The target is a DUF3889 domain-containing protein from Bacillaceae, and the sequence used here may cover only one domain of it.

Target sequence: MNKLSKILSLSLLLCLMIMTMNFQNVKAQQPDYAKWGQMAIGEIKKKYADSEVTEYEYLGRTTVSNSKSRDTFDFVVKKNTEKNIVRVYVFFNPQTNQLINIQTKLIQQ

The starting design is an 86-residue minibinder with three helices: SELAKIAIKAIKKQIELEKELEKAGNNKKEQKKVLKKFRSFFKKVQVDLLDLGGKLSPDSPPMQILNAFSEQVEKNIELVEKLLAQ

The site includes a target helix carrying Gly37, Gln38, Ile41 and Lys45, and a strand running from Glu52 to Tyr56. The binder's second helix lies against both. Its third helix meets the target loop at Ala28 to Gln30, and its first touches target Leu4.

All structures and binding outcomes here come from computation, with no experimental measurements behind them. Each candidate makes one swap in the binder and is compared with the parent sequence, meaning the best design so far.

## Candidate 1: Val47Pro

Val47, in the second helix, rests on the target strand at Val53, Thr54 and Glu55. With Val47Pro, predicted binding is greatly weakened relative to the parent sequence. No reliable bound arrangement emerges. Proline lacks the backbone NH needed for helical hydrogen bonding, so it probably distorts the helix where it meets the target.

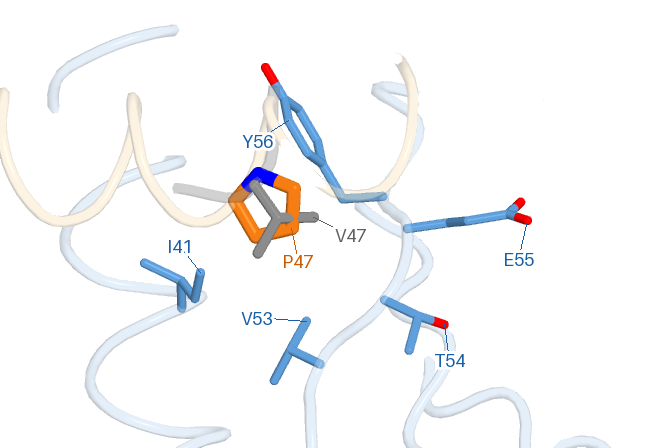
Val47Pro laid onto the parent's pose near target Val53 to Tyr56, with the old side chain gray, the new one orange and target residues blue. These views use one predicted model apiece and draw its polar contacts as dashes; the text follows the consensus of the predictions, so the two can differ.

## Candidate 2: Gln72Leu

Gln72, in the third helix, has no consistent contact with the target. The complex bearing Gln72Leu is likely about as tight as the parent's. Leucine does reach target Leu14 and Cys15, but this hydrophobic contact apparently adds little, and the swap is not kept.

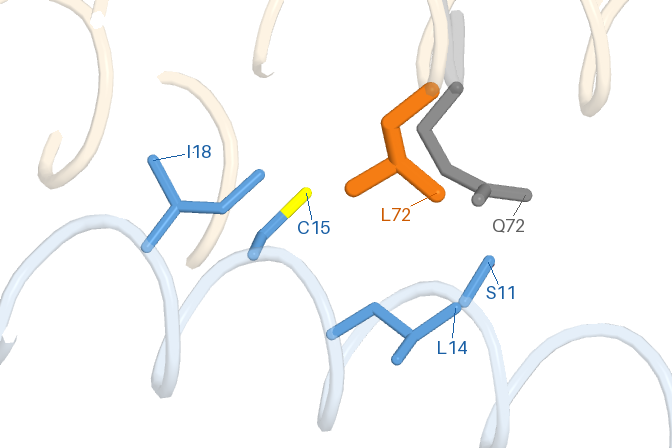
Gln72Leu with target Ser11, Leu14, Cys15 and Ile18.

## Candidate 3: Arg39Tyr

Arg39 sits in the second helix and makes no lasting target contact. Arg39Tyr is predicted to enhance affinity, and it becomes the new parent sequence.

The tyrosine only grazes target Glu55, but the binder shifts its position. Binder Lys43 gains a hydrogen bond to the backbone of target Tyr56, while binder Phe69 and Leu79 settle against target Met19 and Leu8, respectively. The benefit probably comes from this repositioning more than from the ring's own contact.

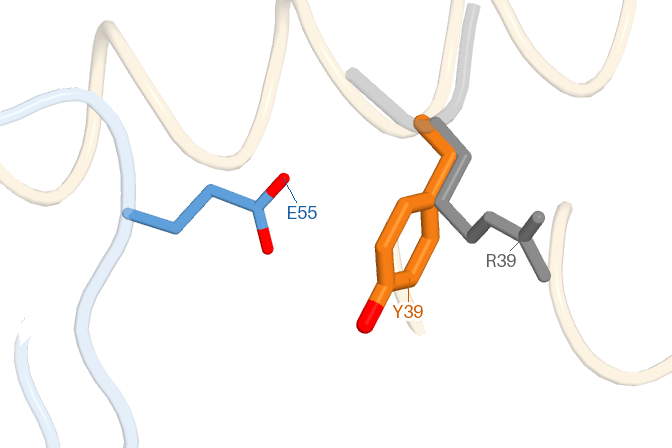
Arg39Tyr beside target Glu55.

## Candidate 4: Gln64Ser

Gln64, in the third helix, brushes target Phe23, Val26 and Ala28. For Gln64Ser, binding probably stays about the same. Serine still skims Val26 and Ala28, and binder Lys55 ends up near the like-charged target Lys45. The glutamine's light contacts seem dispensable, and the parent stands.

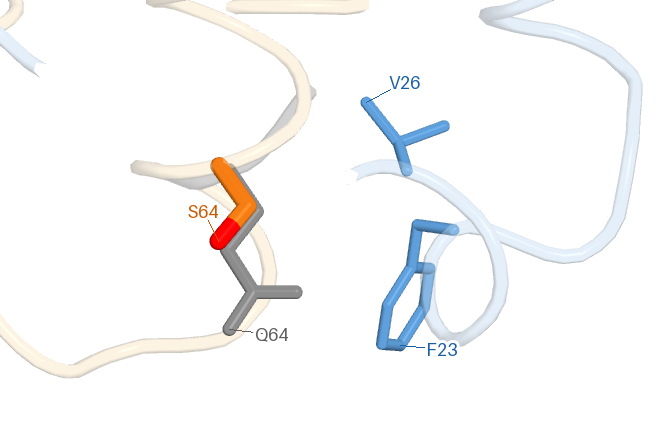
Gln64Ser near target Phe23 and Val26.

## Candidate 5: Glu18Ile

Glu18, in the first helix, lies against target Ser9 and hydrogen bonds to it. The Glu18Ile variant should bind more tightly than the parent, and it is carried forward alongside Tyr39.

Isoleucine gives up the hydrogen bond but fits against target Leu8, Ser9 and Leu12. Binder Ile11, Glu22 and Gln72 also gain contacts with target Leu12, Ser5 and Leu14, respectively, though binder Leu79 loses Leu8. This target helix is rich in leucine, so a nonpolar side chain likely suits it better than a carboxylate, which is costly to pull out of water.

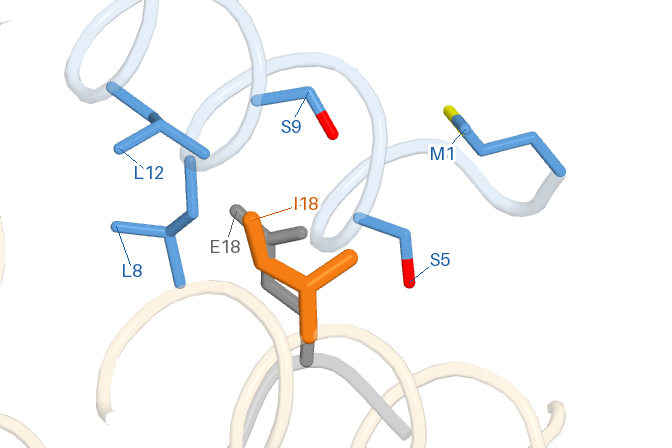
Glu18Ile with target Met1, Ser5, Leu8, Ser9 and Leu12.

## Candidate 6: Leu66Asn

Leu66, in the third helix, has no regular partner on the target. The predicted call for Leu66Asn is essentially unchanged binding, so the parent stays. Asparagine finds no partner either. Binder Met63 leaves target Gln30 and binder Lys55 approaches target Lys45, without evident cost.

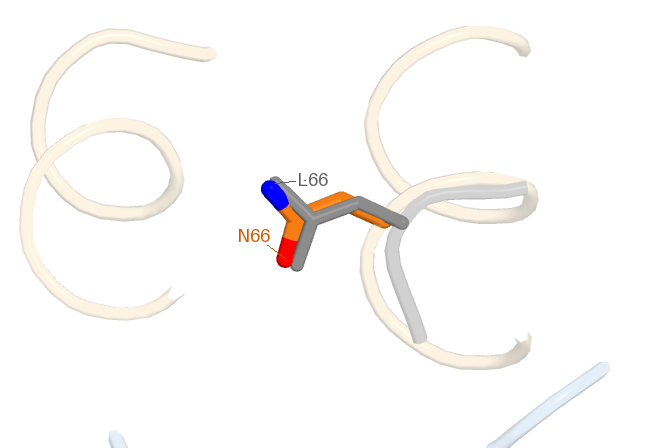
Leu66Asn, with no target residue close enough to draw.

## Candidate 7: Met63Lys

Met63, in the third helix, leans on Gln30 in the target loop. The Met63Lys complex is likely no tighter or looser than the parent's. Lysine hydrogen bonds to Gln30, apparently an even trade for the methionine's packing, and is not adopted.

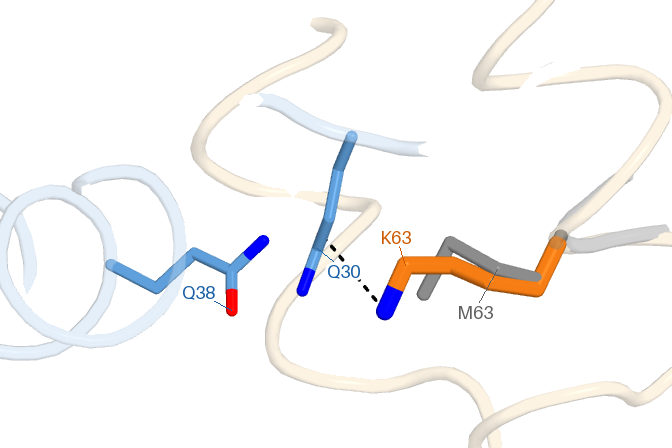
Met63Lys with target Gln30 and Gln38.

## Candidate 8: Leu50Glu

Leu50, in the second helix, nestles among target Gly37, Gln38, Ile41, Tyr56 and Phe75. Compared with the parent, Leu50Glu is predicted to reduce affinity sharply. The model cannot place this binder with confidence. The pocket is largely nonpolar, and burying a negative charge there is probably too costly.

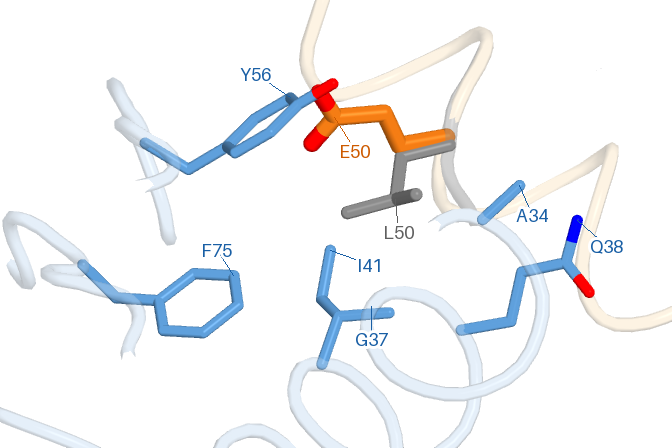
Leu50Glu laid onto the parent's pose among target Ala34, Gly37, Gln38, Ile41, Tyr56 and Phe75.

## Candidate 9: Ile11Thr

Ile11, in the first helix, contacts target Leu12 and Leu16. With Ile11Thr, binding probably holds at the parent's level, and the swap is set aside. Threonine keeps both contacts, perhaps because it shares isoleucine's branched shape, and binder Gln14 picks up a hydrogen bond to target Ser11.

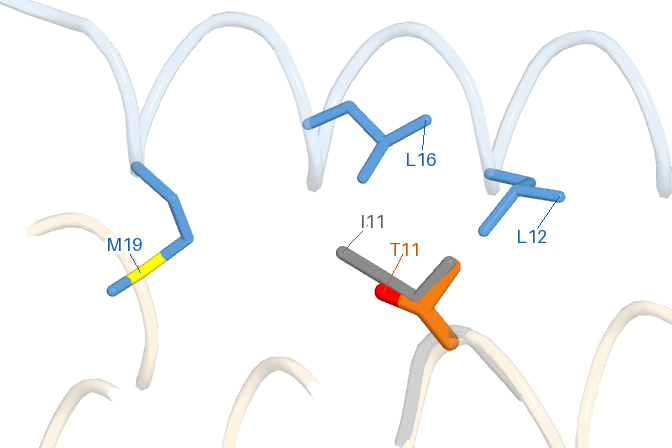
Ile11Thr with target Leu12, Leu16 and Met19.

## Candidate 10: Leu50Pro

This swap replaces the same leucine, seated between the target helix and the rings of Tyr56 and Phe75. Leu50Pro should bind far less tightly than the parent, and it yields no dependable model of the complex. Proline probably both underfills the pocket and bends the binder helix. Together with the glutamate result, this suggests a need for a sizeable, helix-friendly hydrophobic residue.

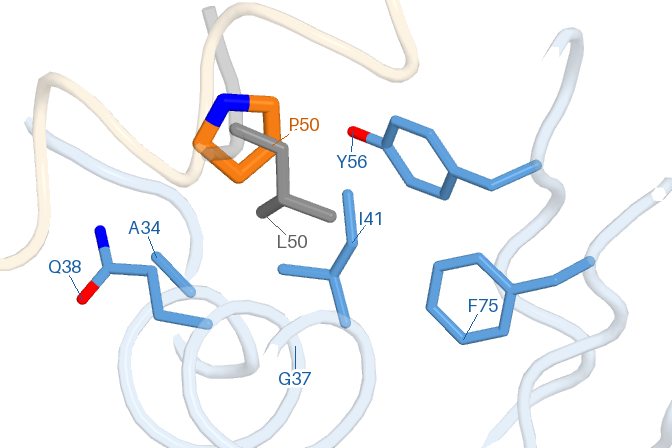
Leu50Pro laid onto the parent's pose near target Gly37, Gln38, Ile41, Tyr56 and Phe75.

## Candidate 11: Glu71Asp

Glu71, in the third helix, just reaches target Ala28 and Gln29. Glu71Asp leaves predicted binding about where it was, so the parent remains. The shorter aspartate grazes only Ala28, which suggests that reaching Gln29 matters little.

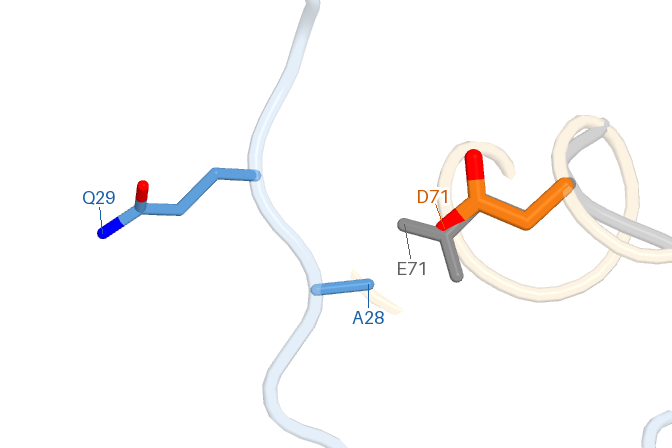
Glu71Asp near target Ala28 and Gln29.

## Candidate 12: Gly54Arg

Gly54, in the second helix, makes glancing contact with target Gln38. The complex with Gly54Arg is likely much looser than the parent's, and no convincing binding arrangement is found. Glycine may let the two helices approach closely, whereas arginine would crowd the gap and bring positive charge near target Lys45. A residue with little contact can still matter for the room it leaves.

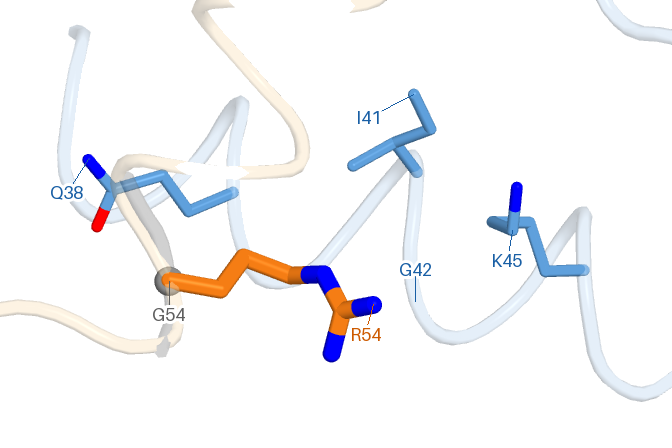
Gly54Arg laid onto the parent's pose near target Gln38, Ile41, Gly42 and Lys45.

## Candidate 13: Gln46Phe

Gln46, in the second helix, lies against target Tyr56. Gln46Phe is predicted to lower affinity steeply relative to the parent. Phenylalanine still contacts Tyr56, but the hydrogen bond from binder Lys43 to that residue's backbone disappears. The rigid ring may disturb the fit along the strand, though the contacts don't fully explain so large a drop.

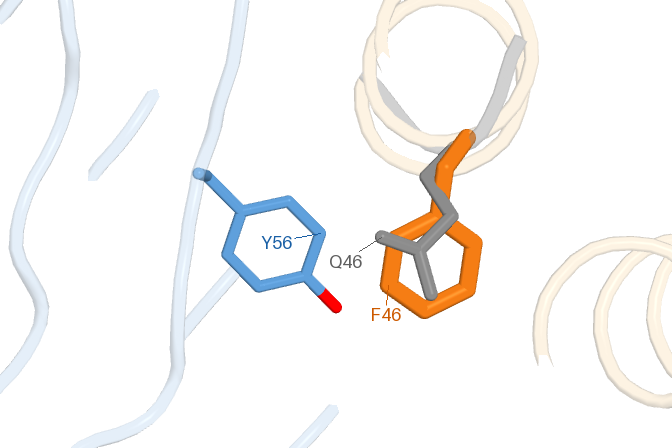
Gln46Phe against target Tyr56.

## Candidate 14: Asp59Ser

Asp59 lies in the loop between the second and third helices, without a stable target contact. For Asp59Ser, binding probably persists unchanged, and the parent is retained. Serine also stays unengaged, so the charge here seems unimportant to the interface.

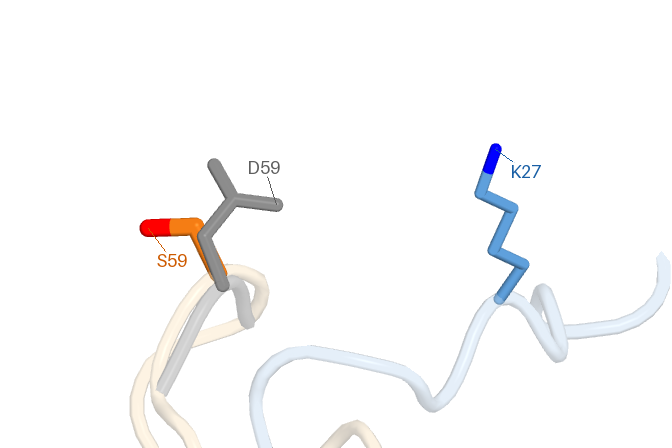
Asp59Ser near target Lys27.

## Candidate 15: Val47Phe

In the current parent, Val47 rests on target Val53, Glu55 and Tyr56. The Val47Phe variant should bind about as well as the parent, and it is not carried forward.

The ring contacts target Ile41, Val53, Tyr56 and Phe75. Binder Leu50 loses Phe75 but gains target Ala34 and a backbone hydrogen bond to target Gln38. Binder Lys44 and Asp51 lose their packing on target Glu52 and Lys45, respectively, and binder Lys55 moves near Lys45. Gains and losses seem to cancel. Since this position tolerates extra bulk, the trouble with proline more likely lies in the backbone.

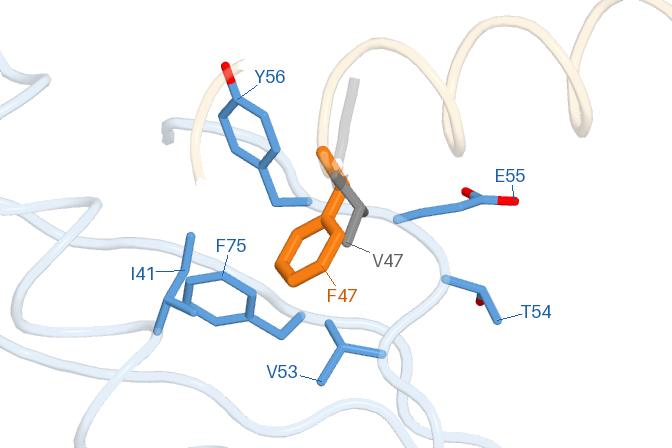
Val47Phe with target Ile41, Val53 to Tyr56, and Phe75.

## Candidate 16: Gln14Glu

Gln14, in the first helix, sits against target Leu12. The predicted call for Gln14Glu is no real change, leaving the parent in place. Glutamate keeps that contact and hydrogen bonds to target Ser11 and the Leu12 backbone. The cost of partly burying its charge may offset those bonds.

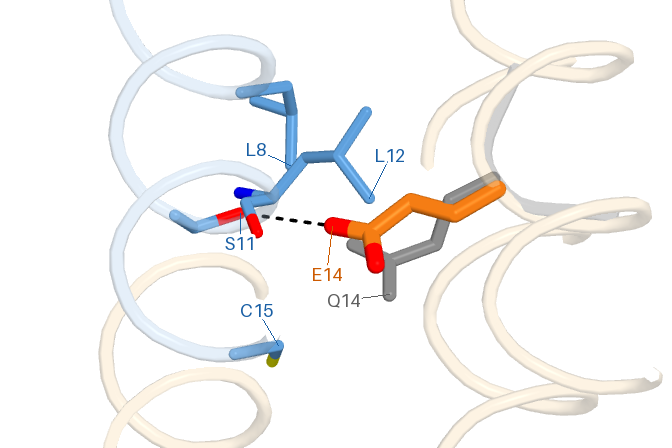
Gln14Glu with target Leu8, Ser11, Leu12 and Cys15.

## Candidate 17: Asn67His

Asn67, in the third helix, fits against target Ala28, Gln29 and Gln30. The Asn67His complex is likely looser than the parent's. Histidine retains Ala28 and Gln30 and adds a hydrogen bond to the latter, but it loses Gln29, and binder Met63 comes off Gln30. The smaller asparagine probably matches the loop's shape better.

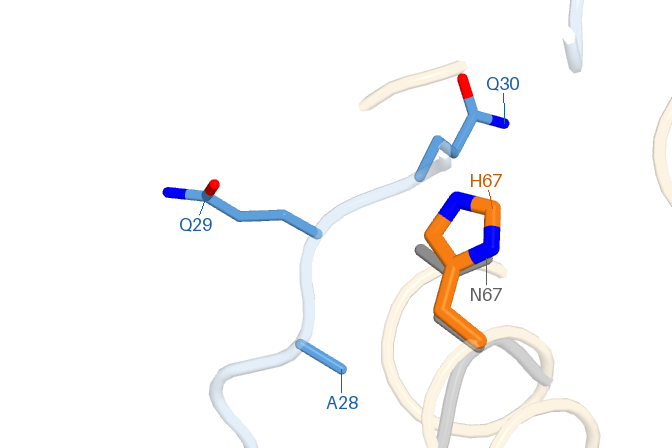
Asn67His with target Ala28, Gln29 and Gln30.

## Candidate 18: Glu71Ile

Glu71, lightly touching target Ala28 and Gln29, now gives way to a nonpolar residue. Glu71Ile is predicted to preserve affinity, and the parent stays. Like aspartate, isoleucine merely skims Ala28, so this position appears too peripheral for its chemistry to count.

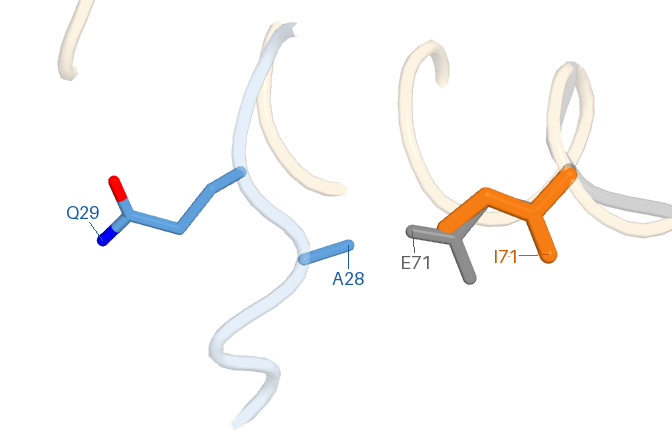
Glu71Ile near target Ala28 and Gln29.

## Candidate 19: Gln64His

In the current parent, Gln64 makes faint contact with target Phe23 and Ala28. With Gln64His, binding probably remains much the same, and the swap is not kept. Histidine lies against target Val26 and Lys27 and hydrogen bonds to the Ala28 backbone. As serine is also neutral here, this part of the loop seems to offer little either way.

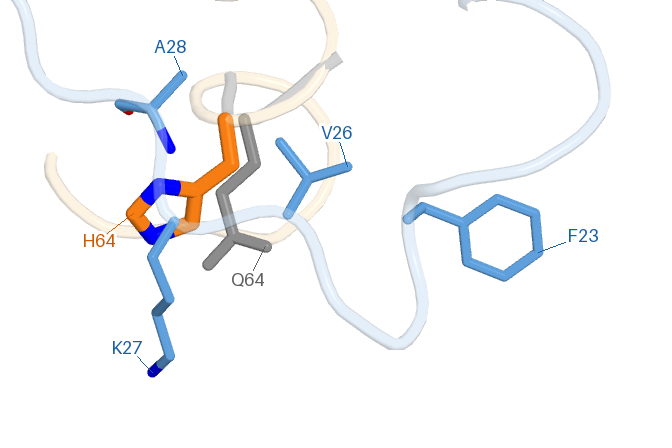
Gln64His with target Phe23, Val26, Lys27 and Ala28.

## The resulting design

The best design overall carries Arg39Tyr and Glu18Ile. It is predicted to bind better than the starting design, with a confidently modelled interface.

Final sequence: SELAKIAIKAIKKQIELIKELEKAGNNKKEQKKVLKKFYSFFKKVQVDLLDLGGKLSPDSPPMQILNAFSEQVEKNIELVEKLLAQ

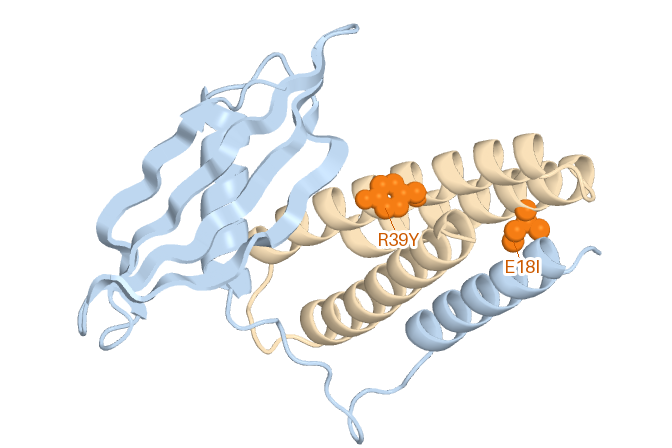
The final complex, with the target pale blue, the binder pale orange and the side chains that differ from the start as orange spheres.

## What this target wants

The predictions favor an intact second helix with a hydrophobic residue at binder position 50, where leucine fills the pocket formed by target Gly37, Gln38, Ile41, Tyr56 and Phe75. Around it, they favor valine or phenylalanine at binder position 47, glutamine over phenylalanine at 46, and glycine over arginine at 54. Tyrosine at 39 seems to help indirectly, by changing how the binder sits. Binder Lys44 and Asp51 form modelled salt bridges with target Glu52 and Lys45, respectively, though neither was swapped.

Against the target's leucine-rich N-terminal helix, the predictions prefer isoleucine to glutamate at binder position 18. At the loop from target Ala28 to Gln30, they prefer a compact asparagine at binder position 67. Binder positions 11, 14, 59, 63, 64, 66, 71 and 72 tolerate the swaps tried, even though new hydrogen bonds there bring no clear predicted gain.

The changes to avoid, on these predictions, are proline at 47 or 50, a negative charge at 50, a long positive side chain at 54, and the bulkier rings tried at 46 and 67.